Mutations in a minibinder against ribosomal protein eS6

The target is small ribosomal subunit protein eS6 from Halorubrum lacusprofundi.

Target sequence: MAEFKVVIADPNTGETFQREVDGQDANRFLGRDIGDEIGGDAVGLSEHTIAITGGSDETGRPMREDVSGTRLKELLLEGGVGFEPSREGERKRITVRGREIDNDVAQINVSVVEGDDVAAALGEGDADADDADEE

Starting binder sequence: RPDARRYRVRAELEGREIPVTITMFRVDRALNADFELEGGFMTSAAVVENKDGVWNALILTRDGEVRRIRFRLEEQ

This is the structural model for those sequences.
Amino acid sequence: MAEFKVVIADPNTGETFQREVDGQDANRFLGRDIGDEIGGDAVGLSEHTIAITGGSDETGRPMREDVSGTRLKELLLEGGVGFEPSREGERKRITVRGREIDNDVAQINVSVVEGDDVAAALGEGDADADDADEE
Amino acid sequence: RPDARRYRVRAELEGREIPVTITMFRVDRALNADFELEGGFMTSAAVVENKDGVWNALILTRDGEVRRIRFRLEEQ
């Protein structure tokens, strides 16, 4: 069973939110790639469209759009993305994960591309409903 | 990514100021960043800027928790 921590960025307001998804909601992400747009109802944003912008697994391997599938790839970087050398000629080996969401992904990064304020739609109180009364 | 911008910043994480290397890049209409934290731990998150010029993201840290990181870009 897949479970993801989904981080939702709202570029219009400069706010970010976290939702945990499982079950059918998590299944909406499985097999999707970085760059895909999906309906936001999997994260409680039924009138929004979200774009998958990236993700990470639990061992600190970021997803890369230019690596296909779900495979891991070791990159040797000389000042590219994800590496700033401390000396000229220094290289760093990093392991990245492919662009496709699978069960090994821990966090999925999404950004709202259509829709009103995310805080209102998630009911900032819905995520923070610890003091809300259903009257 | 050839359009990526790299920054070395002092970021606030868990109430501490830490040095972080951030590589920012655009995915579609959104900004994303890779964060290199202490010990070489890499994590990725969508980033947004508030009106005060403070960037923030929610990142997965080594302990498996999602935590807010805040930073400014002062490469000028």
């Amino acid at each position: 069973m897949a479970e993801f921590k989904v981080v939702i960025a709202d570029p219009n307001t400069g706010e970010t939110f976290q939702r945990e998804v499982d079950g059918q909601d998590a299944n909406r992400f499985l097999g999707r790639d970085i760059g895909d747009e999906i309906g936001g109802d999997a994260v409680g944003l039924s009138e929004h469209t979200i774009a998958i912008t990236g993700g990470s697994d639990e061992t600190g391997r970021p997803m890369r759009e230019d690596v296909s599938g779900t495979r891991l790839k070791e990159l040797l970087l000389e000042g590219g993305v994800g590496f700033e050398p401390s000396r000229e000629g220094e290289r760093k080996r990093i392991t990245v994960r492919g662009r496709e969401i699978d069960n090994d992904v821990a966090q999925i990064n999404v950004s709202v591309v259509e829709g009103d304020d995310v805080a209102a739609a998630l009911g900032e109180g819905d995520a923070d409903a610890d003091d809300a009364d259903e009257e | 990514r050839p359009d990526a911008r790299r920054y070395r910043v002092r970021a606030e994480l868990e109430g501490r100021e830490i040095p972080v290397t951030i590589t920012m890049f655009r995915v579609d209409r959104a900004l994303n960043a890779d964060f290199e934290l202490e010990g070489g731990f890499m994590t990725s998150a969508a980033v947004v800027e508030n009106k005060d010029g403070v960037w923030n993201a929610l990142i997965l840290t080594r302990d498996g928790e999602v935590r807010r990181i805040r930073f400014r870009l002062e490469e000028q």

All structures and outcomes here are computed predictions, and real binding may differ.

The first variant changes binder arginine 6 to histidine and methionine 42 to asparagine. The calculation has no preference, so the starting sequence remains the working design. On strand 1, His6 still lies against target Gly80 but loses arginine's hydrogen bond to its backbone, while Asn42 on strand 4 settles against target Pro62.

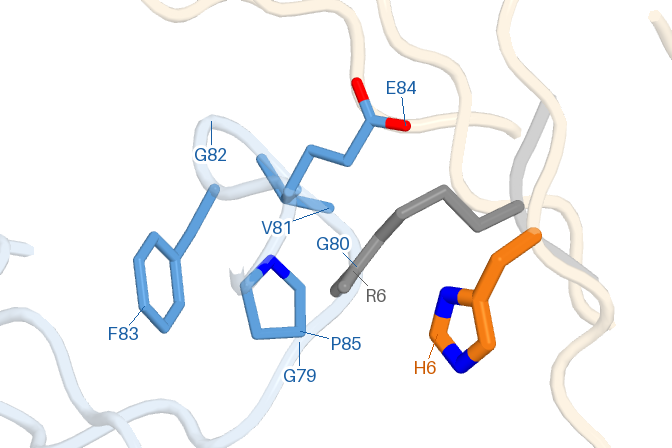
Arginine 6 to histidine near target Gly80, with the old side chain gray, the new one orange and target residues blue. Here and below, any dashes link polar atoms that lie close in one sampled model; some don't hold up in repeat predictions, and the text doesn't count them.

Changing arginine 6 to leucine and phenylalanine 25 to tyrosine is neither favored nor disfavored. Leu6 gives up target Gly80, and Tyr25 on strand 2 only grazes the target. A new salt bridge from binder Arg8 to target Glu88 may help offset the loss.

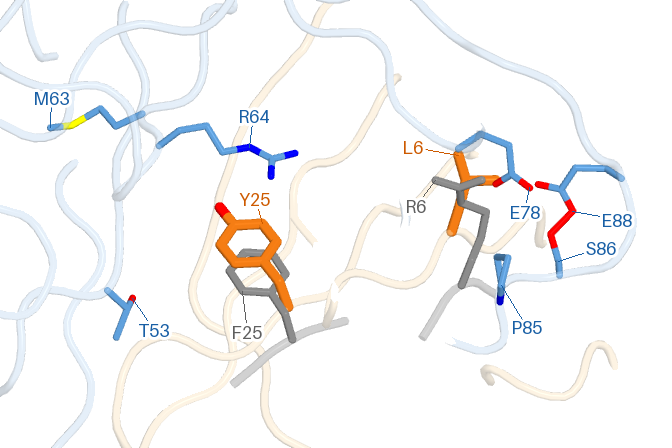
Arginine 6 to leucine and phenylalanine 25 to tyrosine, with target Thr53, Arg64, Glu78 and Glu88.

Valine 48 to alanine with leucine 58 to glutamine is favored by the calculation, and both enter the working design. On strand 6, Leu58 lay against target Val7 and Thr16 through Gln18. Gln58 keeps the Val7 and Thr16 contacts and the backbone bond to target Gln107, and its amide adds hydrogen bonds to the side chain and backbone of Thr16. The smaller Ala48 on strand 5 retains only target Gly14. Satisfying polar groups on the target strand plausibly explains the gain, although neither mutation is tested alone.

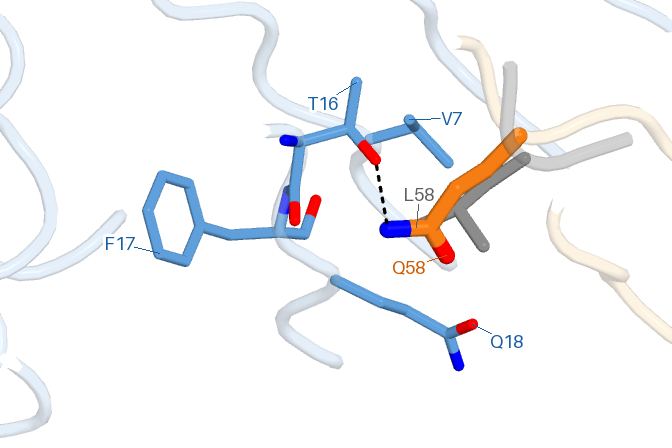
Leucine 58 to glutamine, with target Val7, Thr16, Phe17 and Gln18.

Glycine 40 to asparagine and asparagine 56 to glutamate leave the prediction level and are not kept. Asn40 gives strand 4 new contacts with target Phe83 and Lys92, while Glu56 on strand 6 trades hydrogen bonding with target Gly14 for Thr16. The added contacts bring no evident benefit.

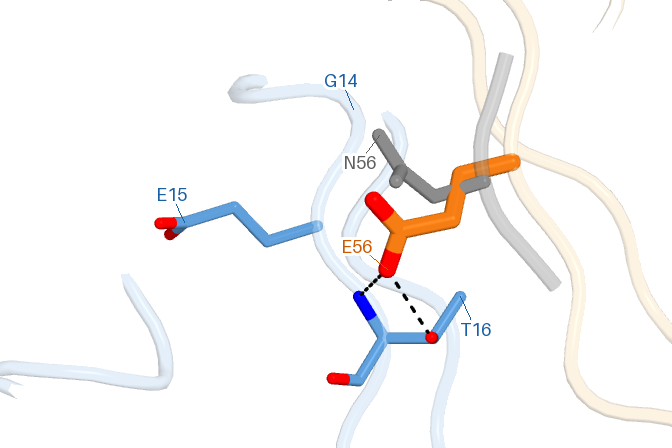
Asparagine 56 to glutamate, with target Gly14, Glu15 and Thr16.

The next variant, aspartate 28 to arginine with glutamate 74 to arginine, is slightly favored and becomes the working design. Both positions are in binder loops. Where Asp28 hardly reached target Gly35, Arg28 rests against it and forms a salt bridge with target Glu65. Arg74 finds no stable partner, so the bridge is the likelier explanation, though both charge reversals could suit this acidic target.

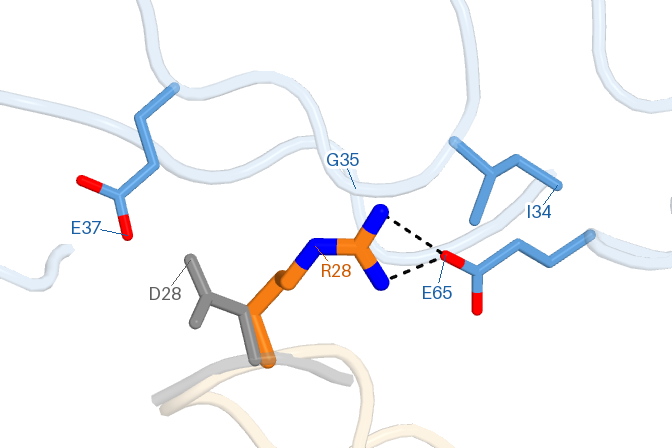
Aspartate 28 to arginine, with target Gly35, Glu37 and Glu65.

Mutating arginine 29 to tryptophan and valine 47 to methionine, both in loops, is disfavored. Arg29 formed salt bridges with target Glu37 and Glu114, whereas the uncharged Trp29 only lies against target Glu37, Ala51 and Val113. Met47 stays peripheral, and binder Asn32 lets go of target Thr53. The lost charge pairing may contribute to the decline.

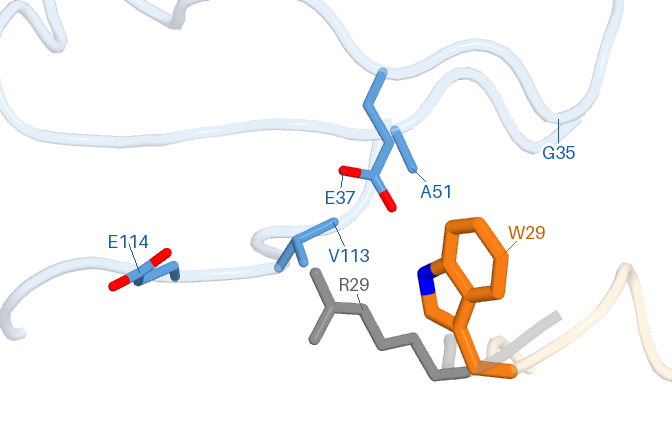
Arginine 29 to tryptophan, with target Glu37, Ala51, Val113 and Glu114.

With alanine 45 to serine and alanine 46 to histidine, the calculation is indifferent. Both alanines, where strand 4 runs into a loop, made little contact. Ser45 now hydrogen bonds to target Gln107, and His46 to target Thr53 and Val110. However, the binder shifts and its Arg28 and Arg29 lose salt bridges to target Glu65 and Glu37, perhaps cancelling the gain.

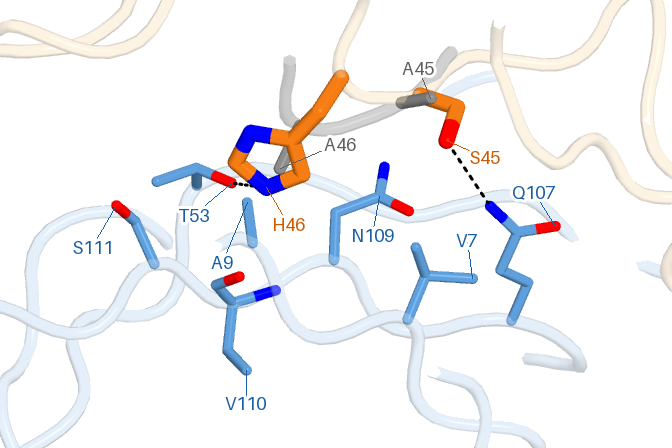
Alanine 46 to histidine and alanine 45 to serine, with target Thr53, Gln107 and Val110.

Arginine 6 to glutamate, alanine 30 to asparagine and phenylalanine 41 to tryptophan together come out even with the working design. Glu6 hydrogen bonds to the backbone of target Gly80, Asn30 on strand 3 reaches target Thr53 and Ser111, and the larger ring of Trp41 on strand 4 covers target Thr59 as well as Gly60. Against this, binder Arg29 loses target Val113 and Glu114.

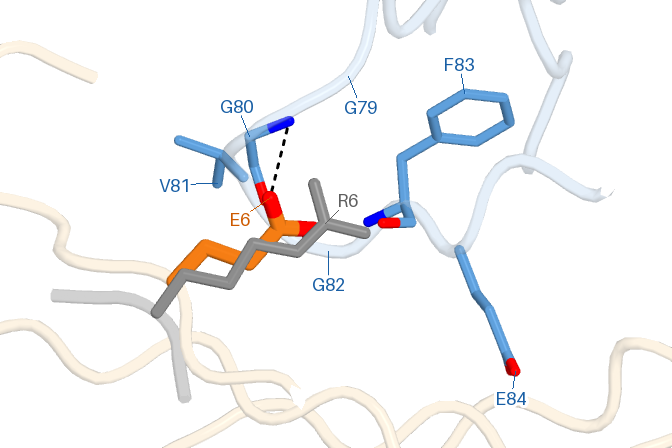
Arginine 6 to glutamate, with target Gly79 through Glu84.

A variant combining alanine 30 to leucine, alanine 57 to tyrosine and glutamine 58 to serine is strongly disfavored. The binder can no longer be placed reliably, so its new contacts are unknown. Serine is probably too short to reproduce the bonds from Gln58 to target Thr16, but the added bulk on strands 3 and 6 could also be responsible.

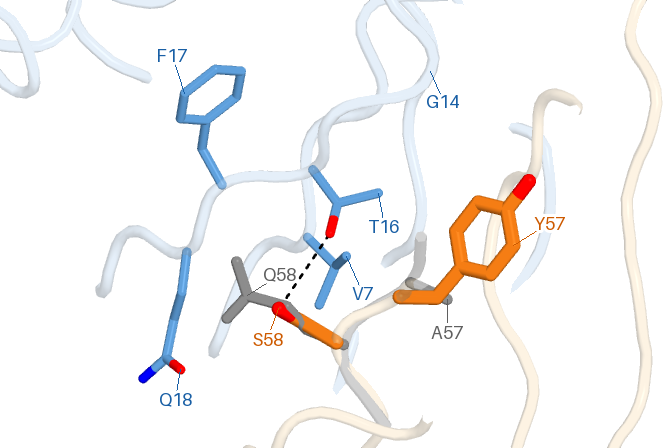
Glutamine 58 to serine and alanine 57 to tyrosine, with target Val7 and Thr16.

Arginine 6 to glutamate with tyrosine 7 to phenylalanine makes no appreciable difference. Glu6 touches target Gly79 in addition to Gly80, and neither ring at binder position 7 engages the target steadily. This part of strand 1 appears tolerant.

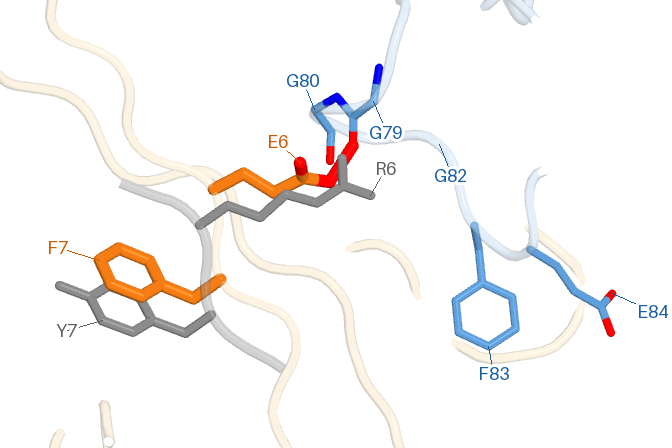
Arginine 6 to glutamate and tyrosine 7 to phenylalanine, with target Gly79 and Gly80.

Alanine 30 to asparagine and phenylalanine 41 to tryptophan return, now with aspartate 34 to glutamate. The calculation slightly favors this set, and all three are carried forward. Asn30 again meets target Thr53, and Trp41 spans target Thr59 and Gly60. On strand 3, Asp34 only brushed target Pro62, but the longer Glu34 rests on it and forms a salt bridge with target Arg64. The other two mutations were neutral alongside Glu6, which points to glutamate's extra reach at position 34 without isolating it.

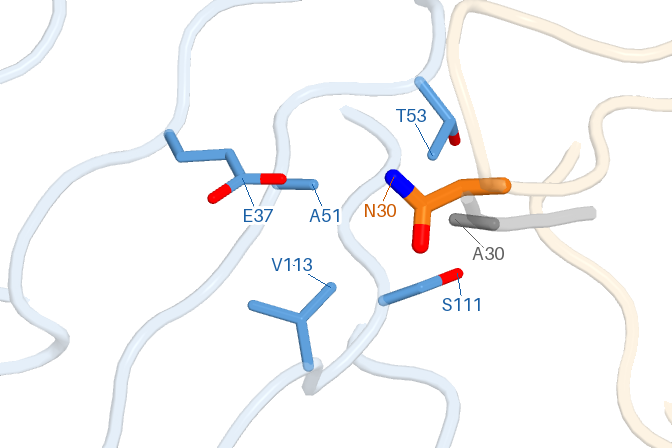
Alanine 30 to asparagine, with target Ala51, Thr53 and Ser111.

Changing isoleucine 22 to valine and glutamate 49 to arginine is neutral in the calculation. Binder position 22 on strand 2 stays off the interface, and position 49 on strand 5 only skims target Pro11, Thr13 and Gly14 with either charge.

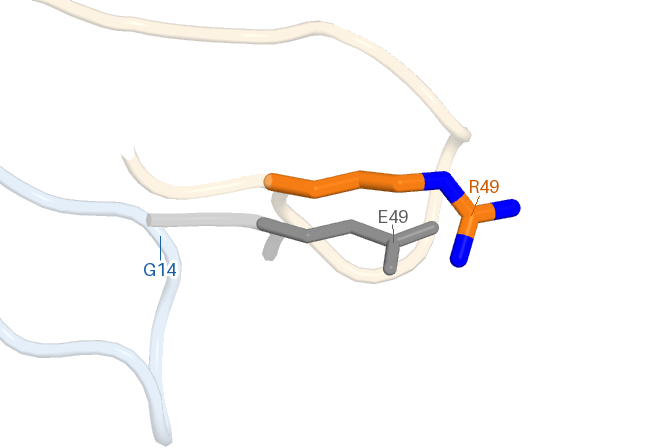
Glutamate 49 to arginine, near target Gly14.

Arginine 6 to glutamate, leucine 31 to phenylalanine and lysine 51 to arginine earn no preference over the working design. Glu6 loses arginine's faint contact with the target, while Phe31 on strand 3 and Arg51 in a loop are marginal. Binder Val27, Asn30 and Asn32 lose contacts with target Thr53 at no apparent cost.

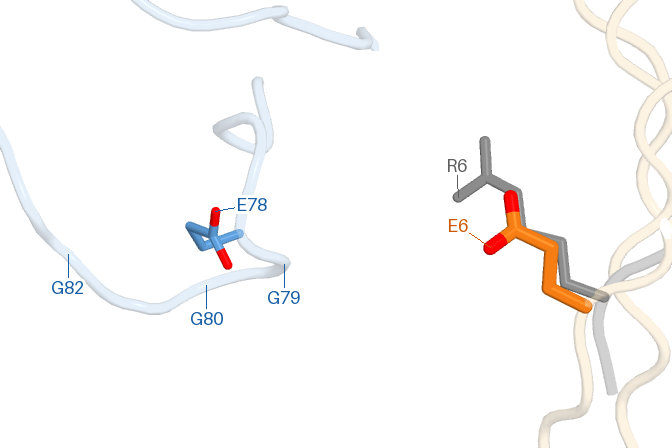
Arginine 6 to glutamate, with target Glu78, Gly79, Gly80 and Gly82.

When arginine 1 goes to tryptophan, serine 44 to lysine and glutamine 58 to phenylalanine, the result is heavily disfavored. No dependable arrangement of the complex emerges. Terminal Arg1 was hardly involved, but Ser44 on strand 4 hydrogen bonded with target Gly55, Ser56, Gln107 and Asn109. Lysine may not fit there, and Phe58 cannot make glutamine's side-chain bonds to target Thr16. Either could account for the decline.

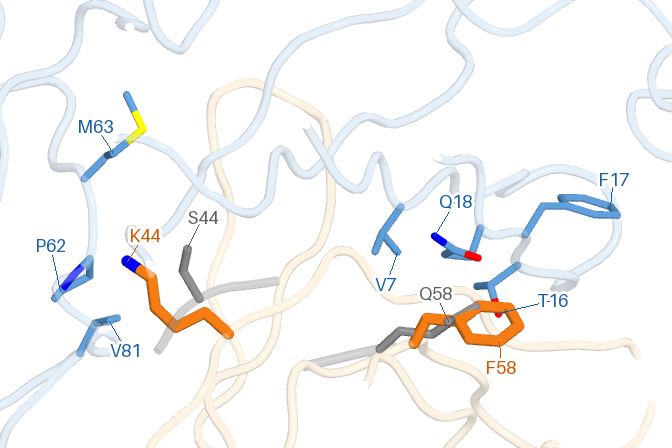
Serine 44 to lysine and glutamine 58 to phenylalanine, with target Val7, Thr16, Pro62 and Met63.

Next come alanine 45 to serine, alanine 48 to leucine and arginine 68 to tyrosine, which the calculation strongly disfavors. The binder sits differently: its residue 48 moves from target Gly14 to Thr53, and its Ser45 meets target Met63 through Glu65. On strand 7, Tyr68 exchanges arginine's bond to the backbone of target Thr16 for contacts with target Val7 and Asn109. Ser45 was tolerated earlier, so suspicion falls more on the other two mutations.

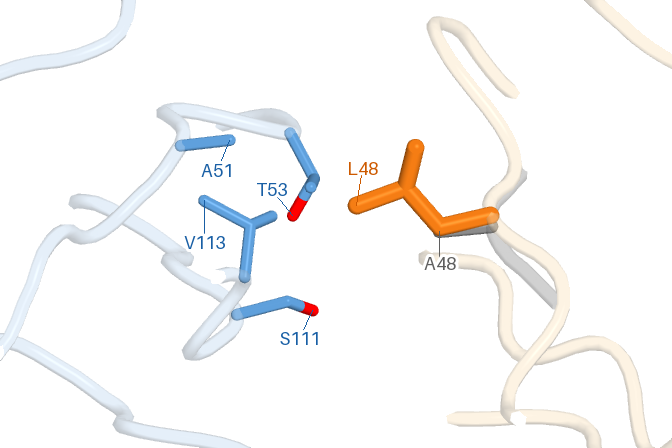
Alanine 48 to leucine, with the old binder laid onto the new pose, near target Ala51 and Thr53.

Glycine 40 to tryptophan, glutamine 58 to tyrosine and glycine 64 to glutamine are disfavored by a wide margin. Tyr58 covers much the same patch as the original leucine and bonds to target Asp130, but the hydrogen bonds to target Thr16 and Gln107 disappear. Trp40 finds no steady partner, and Gln64 on strand 7 gains target Glu58. The lost bonds are a plausible cause, though replacing two glycines might also strain the binder's fold.

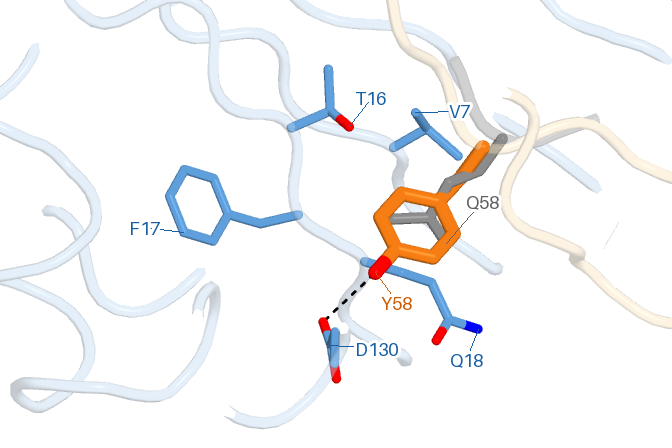
Glutamine 58 to tyrosine, with target Val7, Thr16, Phe17, Gln18 and Asp130.

Glutamate 38 to proline with glutamate 49 to arginine leaves the outcome essentially unchanged. Binder position 38, in a loop, has no lasting target contact before or after, and Arg49 again stays at the fringe near target Gly14.

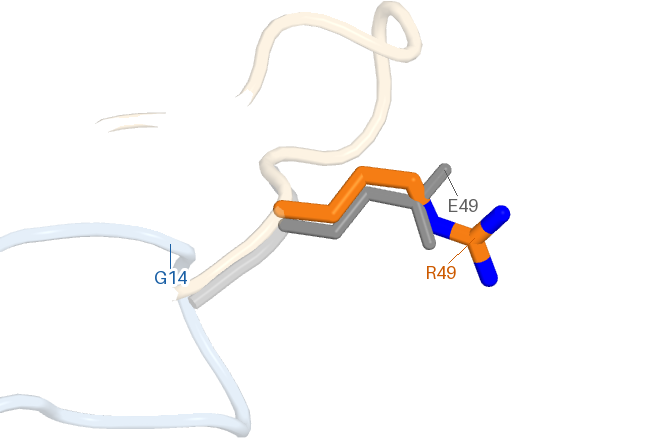
Glutamate 49 to arginine, beside target Gly14.

For asparagine 30 to glycine with glutamate 49 to leucine, the calculation leans neither way. Gly30 largely gives up target Thr53, as does binder Asn32, and Leu49 is as peripheral as the glutamate was. This suggests that the Asn30 side chain is dispensable.

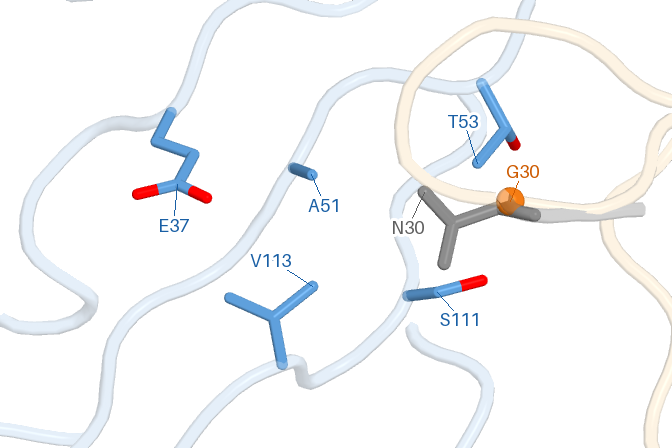
Asparagine 30 to glycine, with target Ala51, Thr53 and Ser111.

Serine 44 to tyrosine, alanine 48 to isoleucine and asparagine 50 to threonine make a variant that is sharply disfavored. Its position on the target is too uncertain to assign contacts. Tyrosine may crowd the site where Ser44 bonded to target Gly55, Ser56 and Asn109, but the two strand 5 mutations near target Gly14 cannot be excluded.

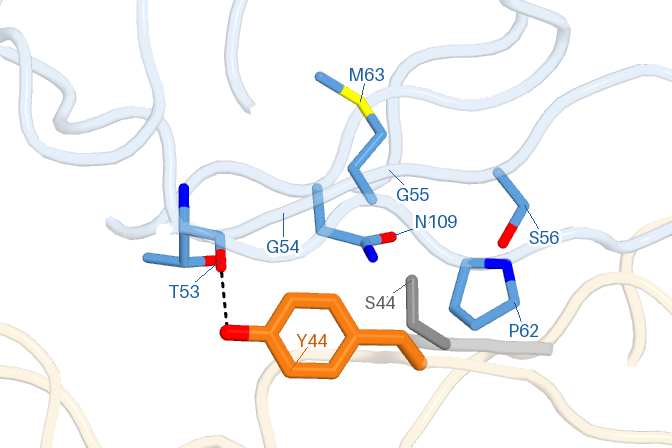
Serine 44 to tyrosine, with target Gly55, Ser56 and Asn109.

The best design overall is the working design that carries Arg28, Asn30, Glu34, Trp41, Ala48, Gln58 and Arg74. The calculation favors it greatly over the start, with moderate confidence in its predicted interface.

Final binder sequence: RPDARRYRVRAELEGREIPVTITMFRVRRNLNAEFELEGGWMTSAAVAENKDGVWNAQILTRDGEVRRIRFRLREQ

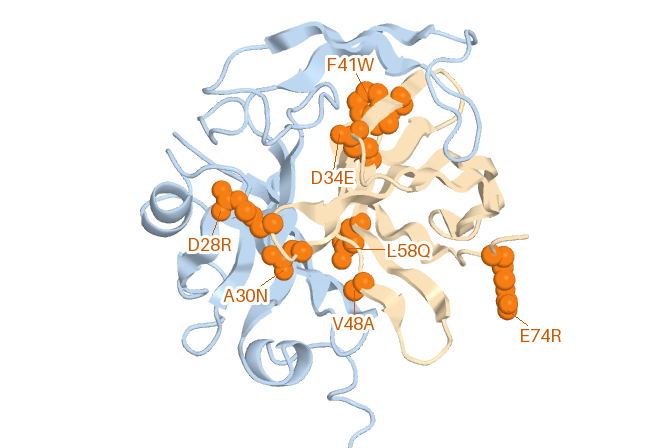
The whole final complex, with the target pale blue, the binder pale orange and side chains that differ from the start as orange spheres.

The predictions favor a binder anchored by hydrogen bonds to the target's strands. At binder position 58 they prefer glutamine, which lies against target Val7 and bonds to target Thr16. At position 44 they support keeping a small, polar serine beside target Gly55, Ser56, Gln107 and Asn109, and at position 48 a small alanine against target Gly14. Every variant that replaces Gln58, Ser44 or Ala48 is strongly disfavored, although each carries other mutations too.

Around this center, the predictions lean toward complementary charges: binder Arg28 and Arg29 facing target Glu65 and Glu37, and binder Glu34 facing target Arg64. Binder Glu36 also pairs with target Lys92 but is never varied, and an aromatic ring at binder position 41 covers target Thr59 and Gly60. Binder positions 6 and 49 accept quite different side chains without benefit. The changes to avoid, on this evidence, are added bulk at 44 or 48, serine or an aromatic ring at 58 and, more tentatively, loss of the arginine at 29 or 68.